# Designing a minibinder for cyclic pyranopterin monophosphate synthase

The target is cyclic pyranopterin monophosphate synthase: MSTLTHFNAKGEAHMVDVGDKSVTHRVAVAEGHITMEPETLALIRSGTHKKGDVLGIARVAGIMASKKTSELVPLCHPISLTHVEVELSTADSPPSVHCRVTAETRGQTGVEMEALTAVQVALLTVYDMCKAVDRFMTMGGVRLVHKSGGKSGTWDLKGSG

Starting binder: GFDFDDPEDQEKRKKFMKLYKKYMKKLMKENDIPESELDFSVFDPDKPDFNSEPGRNFFLMLKNFVENNMRGPYADEMKKVLQ

Backbone model:
Amino acid sequence: MSTLTHFNAKGEAHMVDVGDKSVTHRVAVAEGHITMEPETLALIRSGTHKKGDVLGIARVAGIMASKKTSELVPLCHPISLTHVEVELSTADSPPSVHCRVTAETRGQTGVEMEALTAVQVALLTVYDMCKAVDRFMTMGGVRLVHKSGGKSGTWDLKGSG
Amino acid sequence: GFDFDDPEDQEKRKKFMKLYKKYMKKLMKENDIPESELDFSVFDPDKPDFNSEPGRNFFLMLKNFVENNMRGPYADEMKKVLQ
Repeated sequence: MSTLTHFNAKGEAHMVDVGDKSVTHRVAVAEGHITMEPETLALIRSGTHKKGDVLGIARVAGIMASKKTSELVPLCHPISLTHVEVELSTADSPPSVHCRVTAETRGQTGVEMEALTAVQVALLTVYDMCKAVDRFMTMGGVRLVHKSGGKSGTWDLKGSG
Repeated sequence: GFDFDDPEDQEKRKKFMKLYKKYMKKLMKENDIPESELDFSVFDPDKPDFNSEPGRNFFLMLKNFVENNMRGPYADEMKKVLQ
């Protein structure tokens, strides 16, 4: 890739600096949850050690979504992710599934949208698989909780770690 | 409804779970997702998890998902297996 150059009549160039954004290791972490009836949570938990259960399917869906974010979010260009981790866990108060996605790249732009999209689709998949037994699940709390590697440095949501 | 004690229904279940596993592996491969991200033992009739209460509940949840929500040629083929 060459430096873009704009010349005047004397050959004096004003270099358009296309390198303002360095290629760095960039990380984003997003989280969210879906609340449900206690009985629905019990069904999800009955198979959690197998990874082939509801949470396993949801995790795969989240990973897929992170890789397809540019197809879903307008004006979001494709990013080659170097790592995606979708963590799904359960809680009792309230009965819920929690999702935490870590997305990483080496590049000139952050991966916040990839992490957020993965959270949403993972939770949507839990909803979709369980809605026959629980019609009133609520997805919520979807937010960015950490970013690092850009010009503005590391950012953490208060209390997220 | 599905009867876990009916051998004909159990054969439909085995075919259904084999097909679901096949399509999940295809989707994961197309998206460069390693097979380690999903535990396939609950889809395998030869594993004890398949006939466990959690394994039966997982099948019923997948059956409901496919019958009521999943769309497209994969869903059509899987619905036919259960008929």

All structures and outcomes here are computed rather than measured, with each effect judged by comparing predicted interfaces.

## Design 1

The binder takes M to L at position 61 and N to S at position 69, both in helix 2. M61 rests against target V54, and N69 hydrogen-bonds to target K131. True or false: these substitutions weaken predicted binding.

Result: False, predicted binding strengthens, and this design becomes the current lead. L61 meets target L43 and V133, while S69 hydrogen-bonds to target D128 as well as K131. Better hydrophobic fit and added polar pairing may each help, but their effects cannot be separated here.

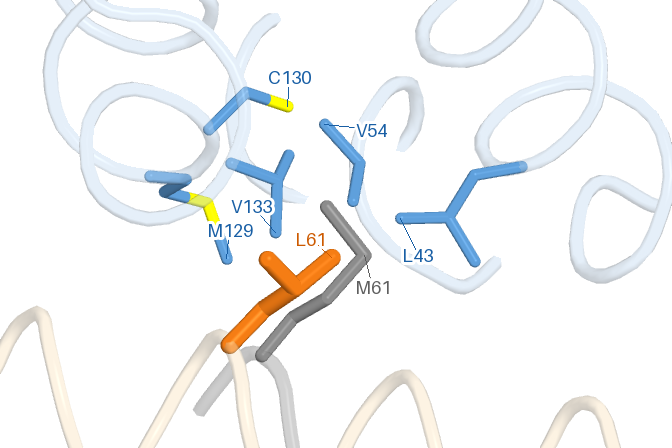
M to L at position 61, with the old side chain gray, the new one orange, and target L43, V54, M129, C130 and V133 blue. These views use one predicted model apiece and draw its polar contacts as dashes; the text goes by what most predictions agree on, which may be fewer bonds.

## Design 2

The substitution is F to T at position 65 in helix 2, where the binder's aromatic ring lies against target D128. Is the binder predicted to become less sticky?

Result: No, it is predicted to be stickier, and T65 joins the current lead. T65 only grazes target D128 and M129, while binder P54 gains contact with target G47 and T48. A small polar side chain may suit the charged D128 better than a bulky ring does.

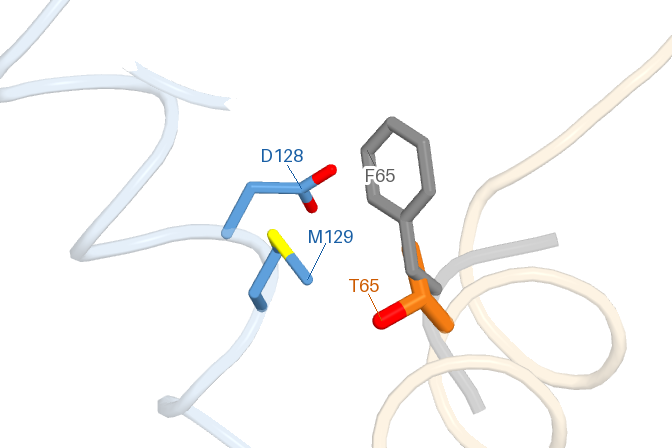
F to T at position 65, beside target D128 and M129.

## Design 3

This design combines N to G at position 31 with E to F at position 37. Binder N31, in helix 1, touches target M64 and has a backbone hydrogen bond with K67. Binder E37, in the following loop, forms a salt bridge with target R59 and touches I63. Would predicted binding get stronger?

Result: No, it is predicted to weaken sharply, so neither substitution is kept. The binder cannot be placed reliably, leaving its new contacts unknown. Glycine may loosen the helix, and phenylalanine cannot form the salt bridge; either could be responsible.

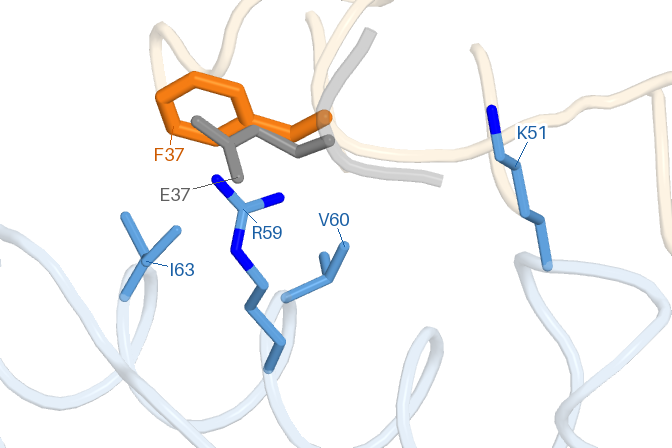
E to F at position 37, with target K51, R59, V60 and I63.

## Design 4

Here N to I at position 31 accompanies L to E at position 38. Binder N31 contacts target M64 and K67, and the binder's loop residue L38 sits against target G56 and I57. Is the pair positive, negative or null for predicted affinity?

Result: Most likely negative, and strongly so. The current lead stands. No dependable bound arrangement emerges. Putting a charge against a nonpolar stretch of target helix is a plausible cost, though losing the polar side chain at binder position 31 may also matter.

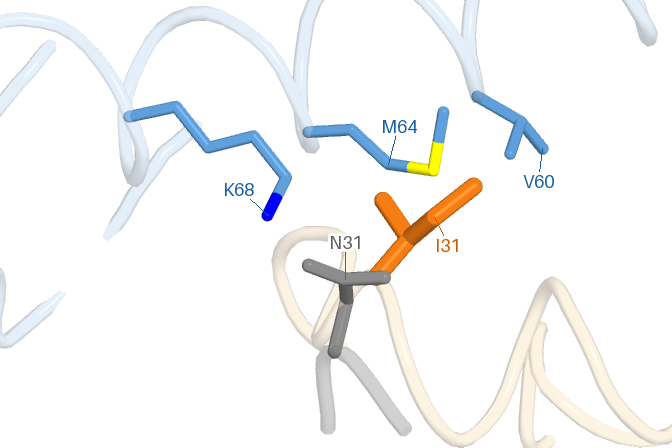
N to I at position 31, overlaid on the earlier design's pose, with target V60, M64 and K68.

## Design 5

The substitution is S to A at position 69, where the binder's serine hydrogen-bonds to target D128 and K131. Where does predicted binding land relative to the current lead?

Result: Far below it, so S69 stays. The prediction no longer settles on a clear placement for the binder. Alanine differs from serine only in lacking the hydroxyl, which suggests that this group's hydrogen bonds help anchor helix 2.

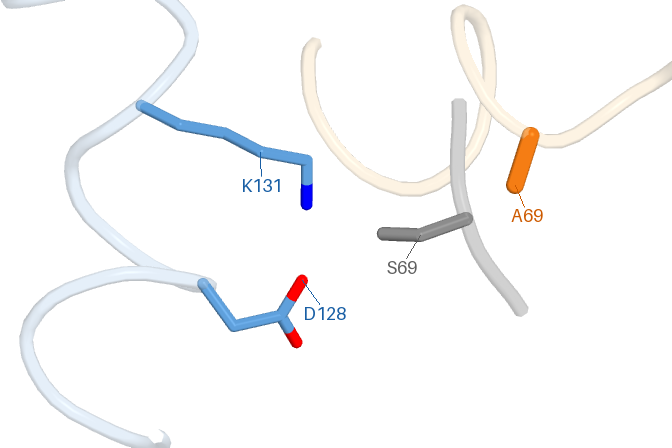
S to A at position 69, overlaid on the earlier design's pose, with target D128 and K131.

## Design 6

The binder takes Y to F at position 20 and L to G at position 38. Y20, in helix 1, brushes target I57, and L38 lies against target G56 and I57. True or false: the pair weakens predicted binding.

Result: True, by a wide margin, and both are dropped. F20 settles against target I57, but G38 has no lasting contact. Binder D39, P54 and L61 also lose touch with target H49, T48 and L43, respectively. Removing leucine probably costs hydrophobic packing and loosens the loop, although the effect of F20 is not isolated.

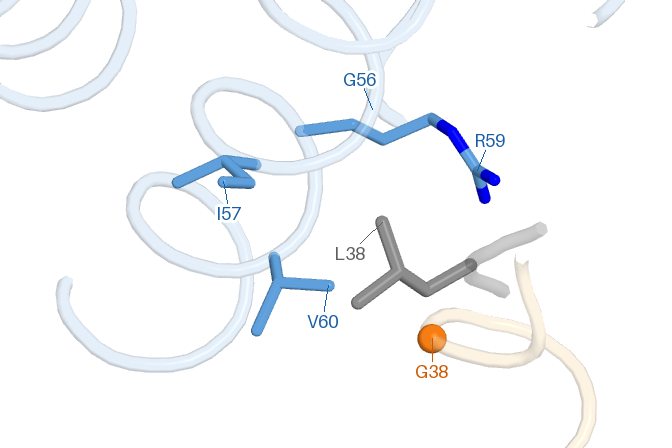
L to G at position 38, with target G56, I57, R59 and V60.

## Design 7

S to W at position 69 replaces the binder's hydrogen-bonding partner for target D128 and K131. Does the modelled binder become less sticky?

Result: Yes, it is predicted to be less sticky, and S69 is retained. W69 leans on target K131 without the hydrogen bonds, and binder P54 loses target T48. The large ring's packing may partly offset the lost bonds, which would explain why it fares less badly than alanine.

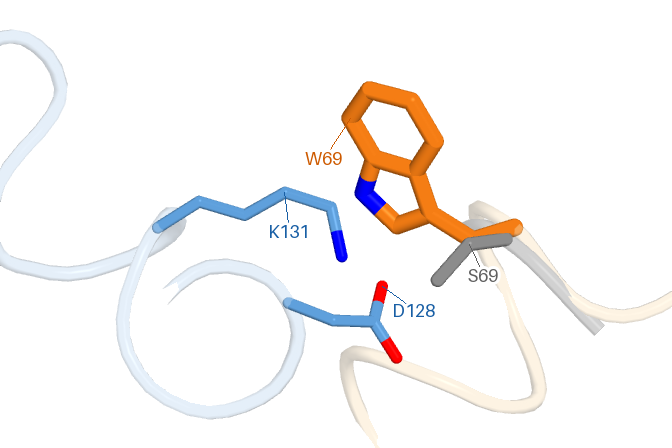
S to W at position 69, beside target D128 and K131.

## Design 8

Binder L61 rests against target L43. If the binder carried L to I at position 61, would its predicted binding get stronger?

Result: No, predicted binding stays about the same, and the current lead keeps L61. I61 reaches target L43, V54 and M129, while binder F58 loses its contact with M129. This hydrophobic patch seems to accept either isomer, so a longer list of neighbours need not mean a better interface.

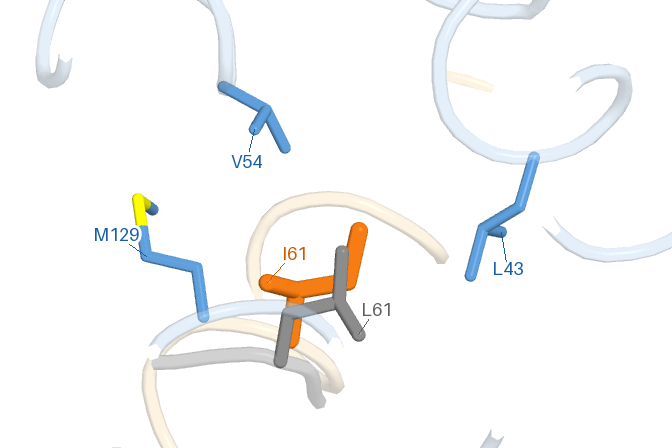
L to I at position 61, among target L43, V54 and M129.

## Design 9

This design makes two loop substitutions, S to W at position 36 and D to L at position 49. Binder S36 has a backbone hydrogen bond with target K51, and binder D49 touches target T48. How does the pair rate for predicted affinity: positive, negative or null?

Result: Negative, most likely, and neither is carried forward. W36 only skims target K51, and L49 makes no consistent contact. Binder L62 gains target M129, but binder D39 and P54 lose target H49 and T48. The hydrophobic replacements may disturb the fit along this target loop, though their separate shares are unknown.

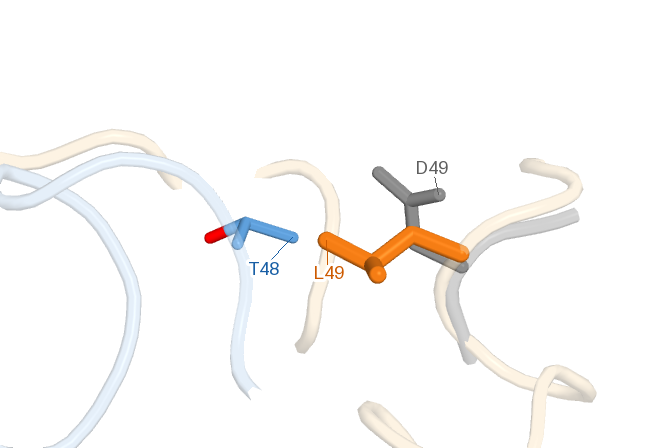
D to L at position 49, near target T48.

## Design 10

N to D at position 31 comes with D to T at position 49. Binder N31 contacts target M64 and K67, while binder D49 meets target T48. Where is this design predicted to land relative to the current lead?

Result: On par, so the lead is unchanged. D31 keeps the backbone hydrogen bond with target K67 and forms a salt bridge with K68, while T49 hardly reaches target T48. Binder L62 gains target M129, but binder L27, D39 and P54 lose target M64, H49 and G47, respectively. The gains and losses may simply cancel.

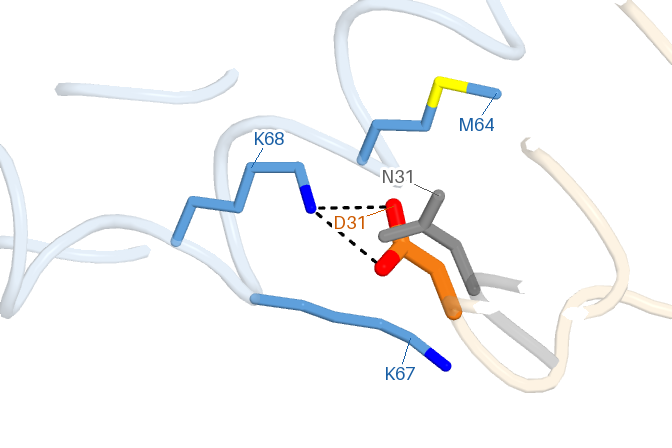
N to D at position 31, with target M64, K67 and K68.

## Design 11

The binder takes R to K at position 56 in helix 2 and Y to D at position 74 in helix 3. Neither original residue has a persistent contact with the target. True or false: the pair weakens predicted binding.

Result: False, predicted binding strengthens, and both substitutions enter the current lead. Neither new residue engages the target consistently, and binder P54 loses target G47 and T48. The contacts do not explain the gain.

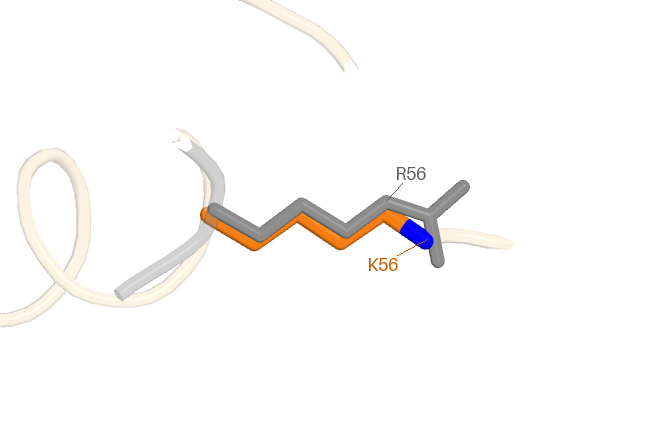
R to K at position 56, with no target residue close enough to be drawn.

## Design 12

The substitution is D to E at position 49, a binder loop site that now has no stable target contact. Is the binder expected to become less sticky?

Result: No, it is predicted to be about equally sticky, and D49 stays. E49 just brushes target T48. Keeping the charge and adding a little length probably changes little at the edge of the interface.

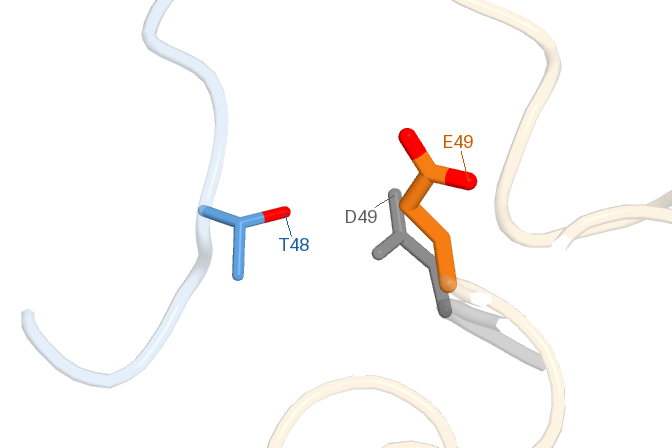
D to E at position 49, near target T48.

## Design 13

Binder E37 forms a salt bridge with target R59 and lies against I63. With E to L at position 37, would predicted binding get stronger?

Result: No, it is predicted to weaken instead, so E37 is kept. L37 rests against target R59 and V60, and binder F58 loses target V54. Nonpolar contact apparently cannot make up for the charge pairing with R59.

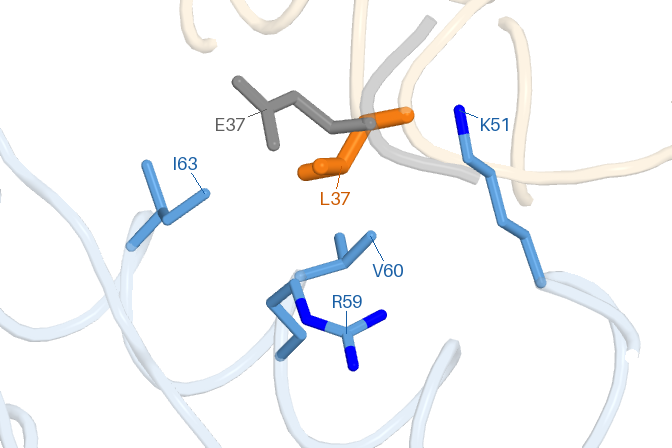
E to L at position 37, with target K51, R59, V60 and I63.

## Design 14

Binder helix 1 takes M to F at position 28 and N to D at position 31. M28 touches target V60, while N31 contacts target M64 and hydrogen-bonds with K67 and K68. Is the predicted effect on affinity positive, negative or null?

Result: Most likely negative, by a large margin, and the current lead stands. The binder's placement is too uncertain to read contacts from. Since D31 is tolerated in design 10, suspicion falls on the rigid F28 ring crowding target V60, but the backgrounds differ and F28 is not tested alone.

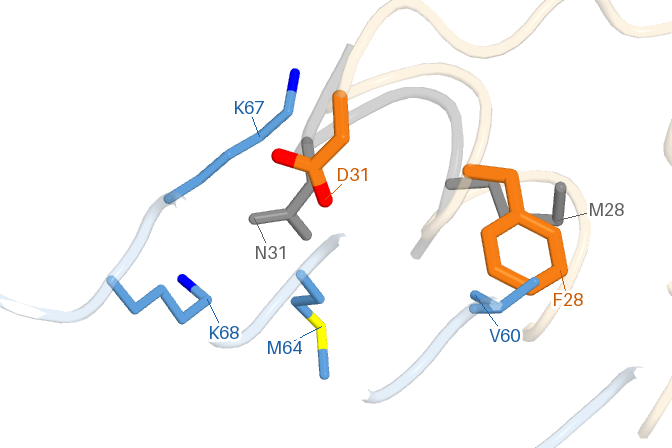
M to F at position 28 and N to D at position 31, overlaid on the earlier design's pose, with target V60, M64, K67 and K68.

## Design 15

The substitution is L to F at position 38, where the binder's leucine covers target G56 and I57. Where does predicted binding fall relative to the current lead?

Result: On par, and L38 remains. F38 keeps those contacts and extends to target K51, G52 and V60. The site appears to have room for a larger hydrophobic side chain without rewarding the extra bulk.

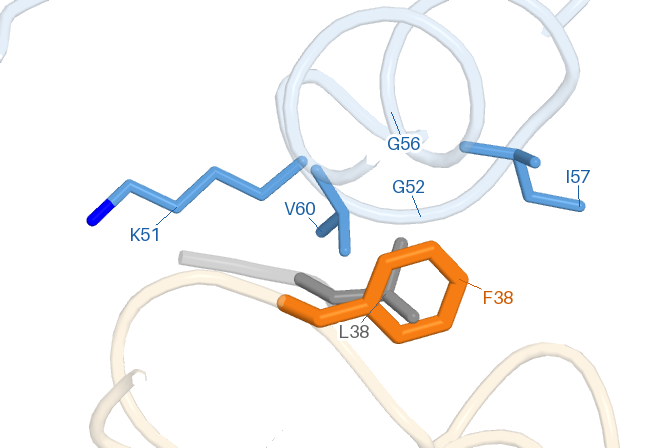
L to F at position 38, among target K51, G52, G56, I57 and V60.

## What the predictions favor

Design 11 is the best overall, with predicted binding far above the start. It carries R to K at position 56, M to L at position 61, F to T at position 65, N to S at position 69 and Y to D at position 74.

Final binder: GFDFDDPEDQEKRKKFMKLYKKYMKKLMKENDIPESELDFSVFDPDKPDFNSEPGKNFFLLLKNTVENSMRGPDADEMKKVLQ

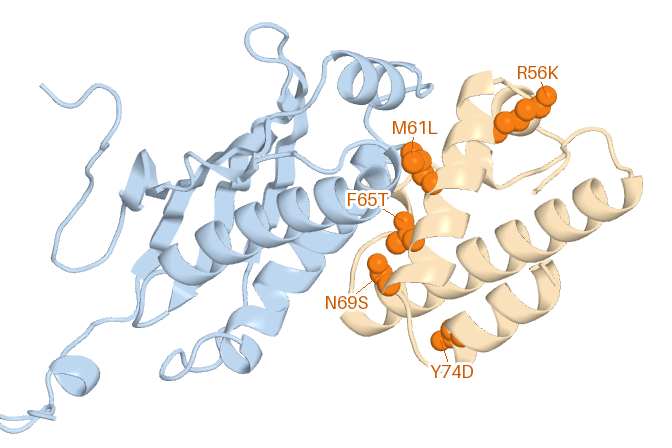
The whole final complex, with the target pale blue, the binder pale orange and side chains that differ from the start as orange spheres.

The predictions favor hydrophobic packing flanked by polar anchors. Binder M24, L27, M28, I33 and L38 cover the target helix face running from G56 to M64. Binder F58, L61 and L62 cover a patch that includes target L43, V54, I57 and M129. Leucine or phenylalanine suits position 38, and leucine or isoleucine suits position 61.

The favored anchors are serine at binder position 69 for target D128 and K131, and glutamate at position 37 for target R59. Asparagine or aspartate fits position 31, beside target K67 and K68, while binder S36 and D39 hold target K51 through backbone hydrogen bonds. At binder position 65, small polar threonine is preferred to phenylalanine.

The predictions argue against nonpolar replacements at binder positions 37 and 69. Less certainly, because they appear only in paired substitutions, they also disfavor glycine or glutamate at 38, glycine or isoleucine at 31, phenylalanine at 28, and tryptophan at 36 together with leucine at 49.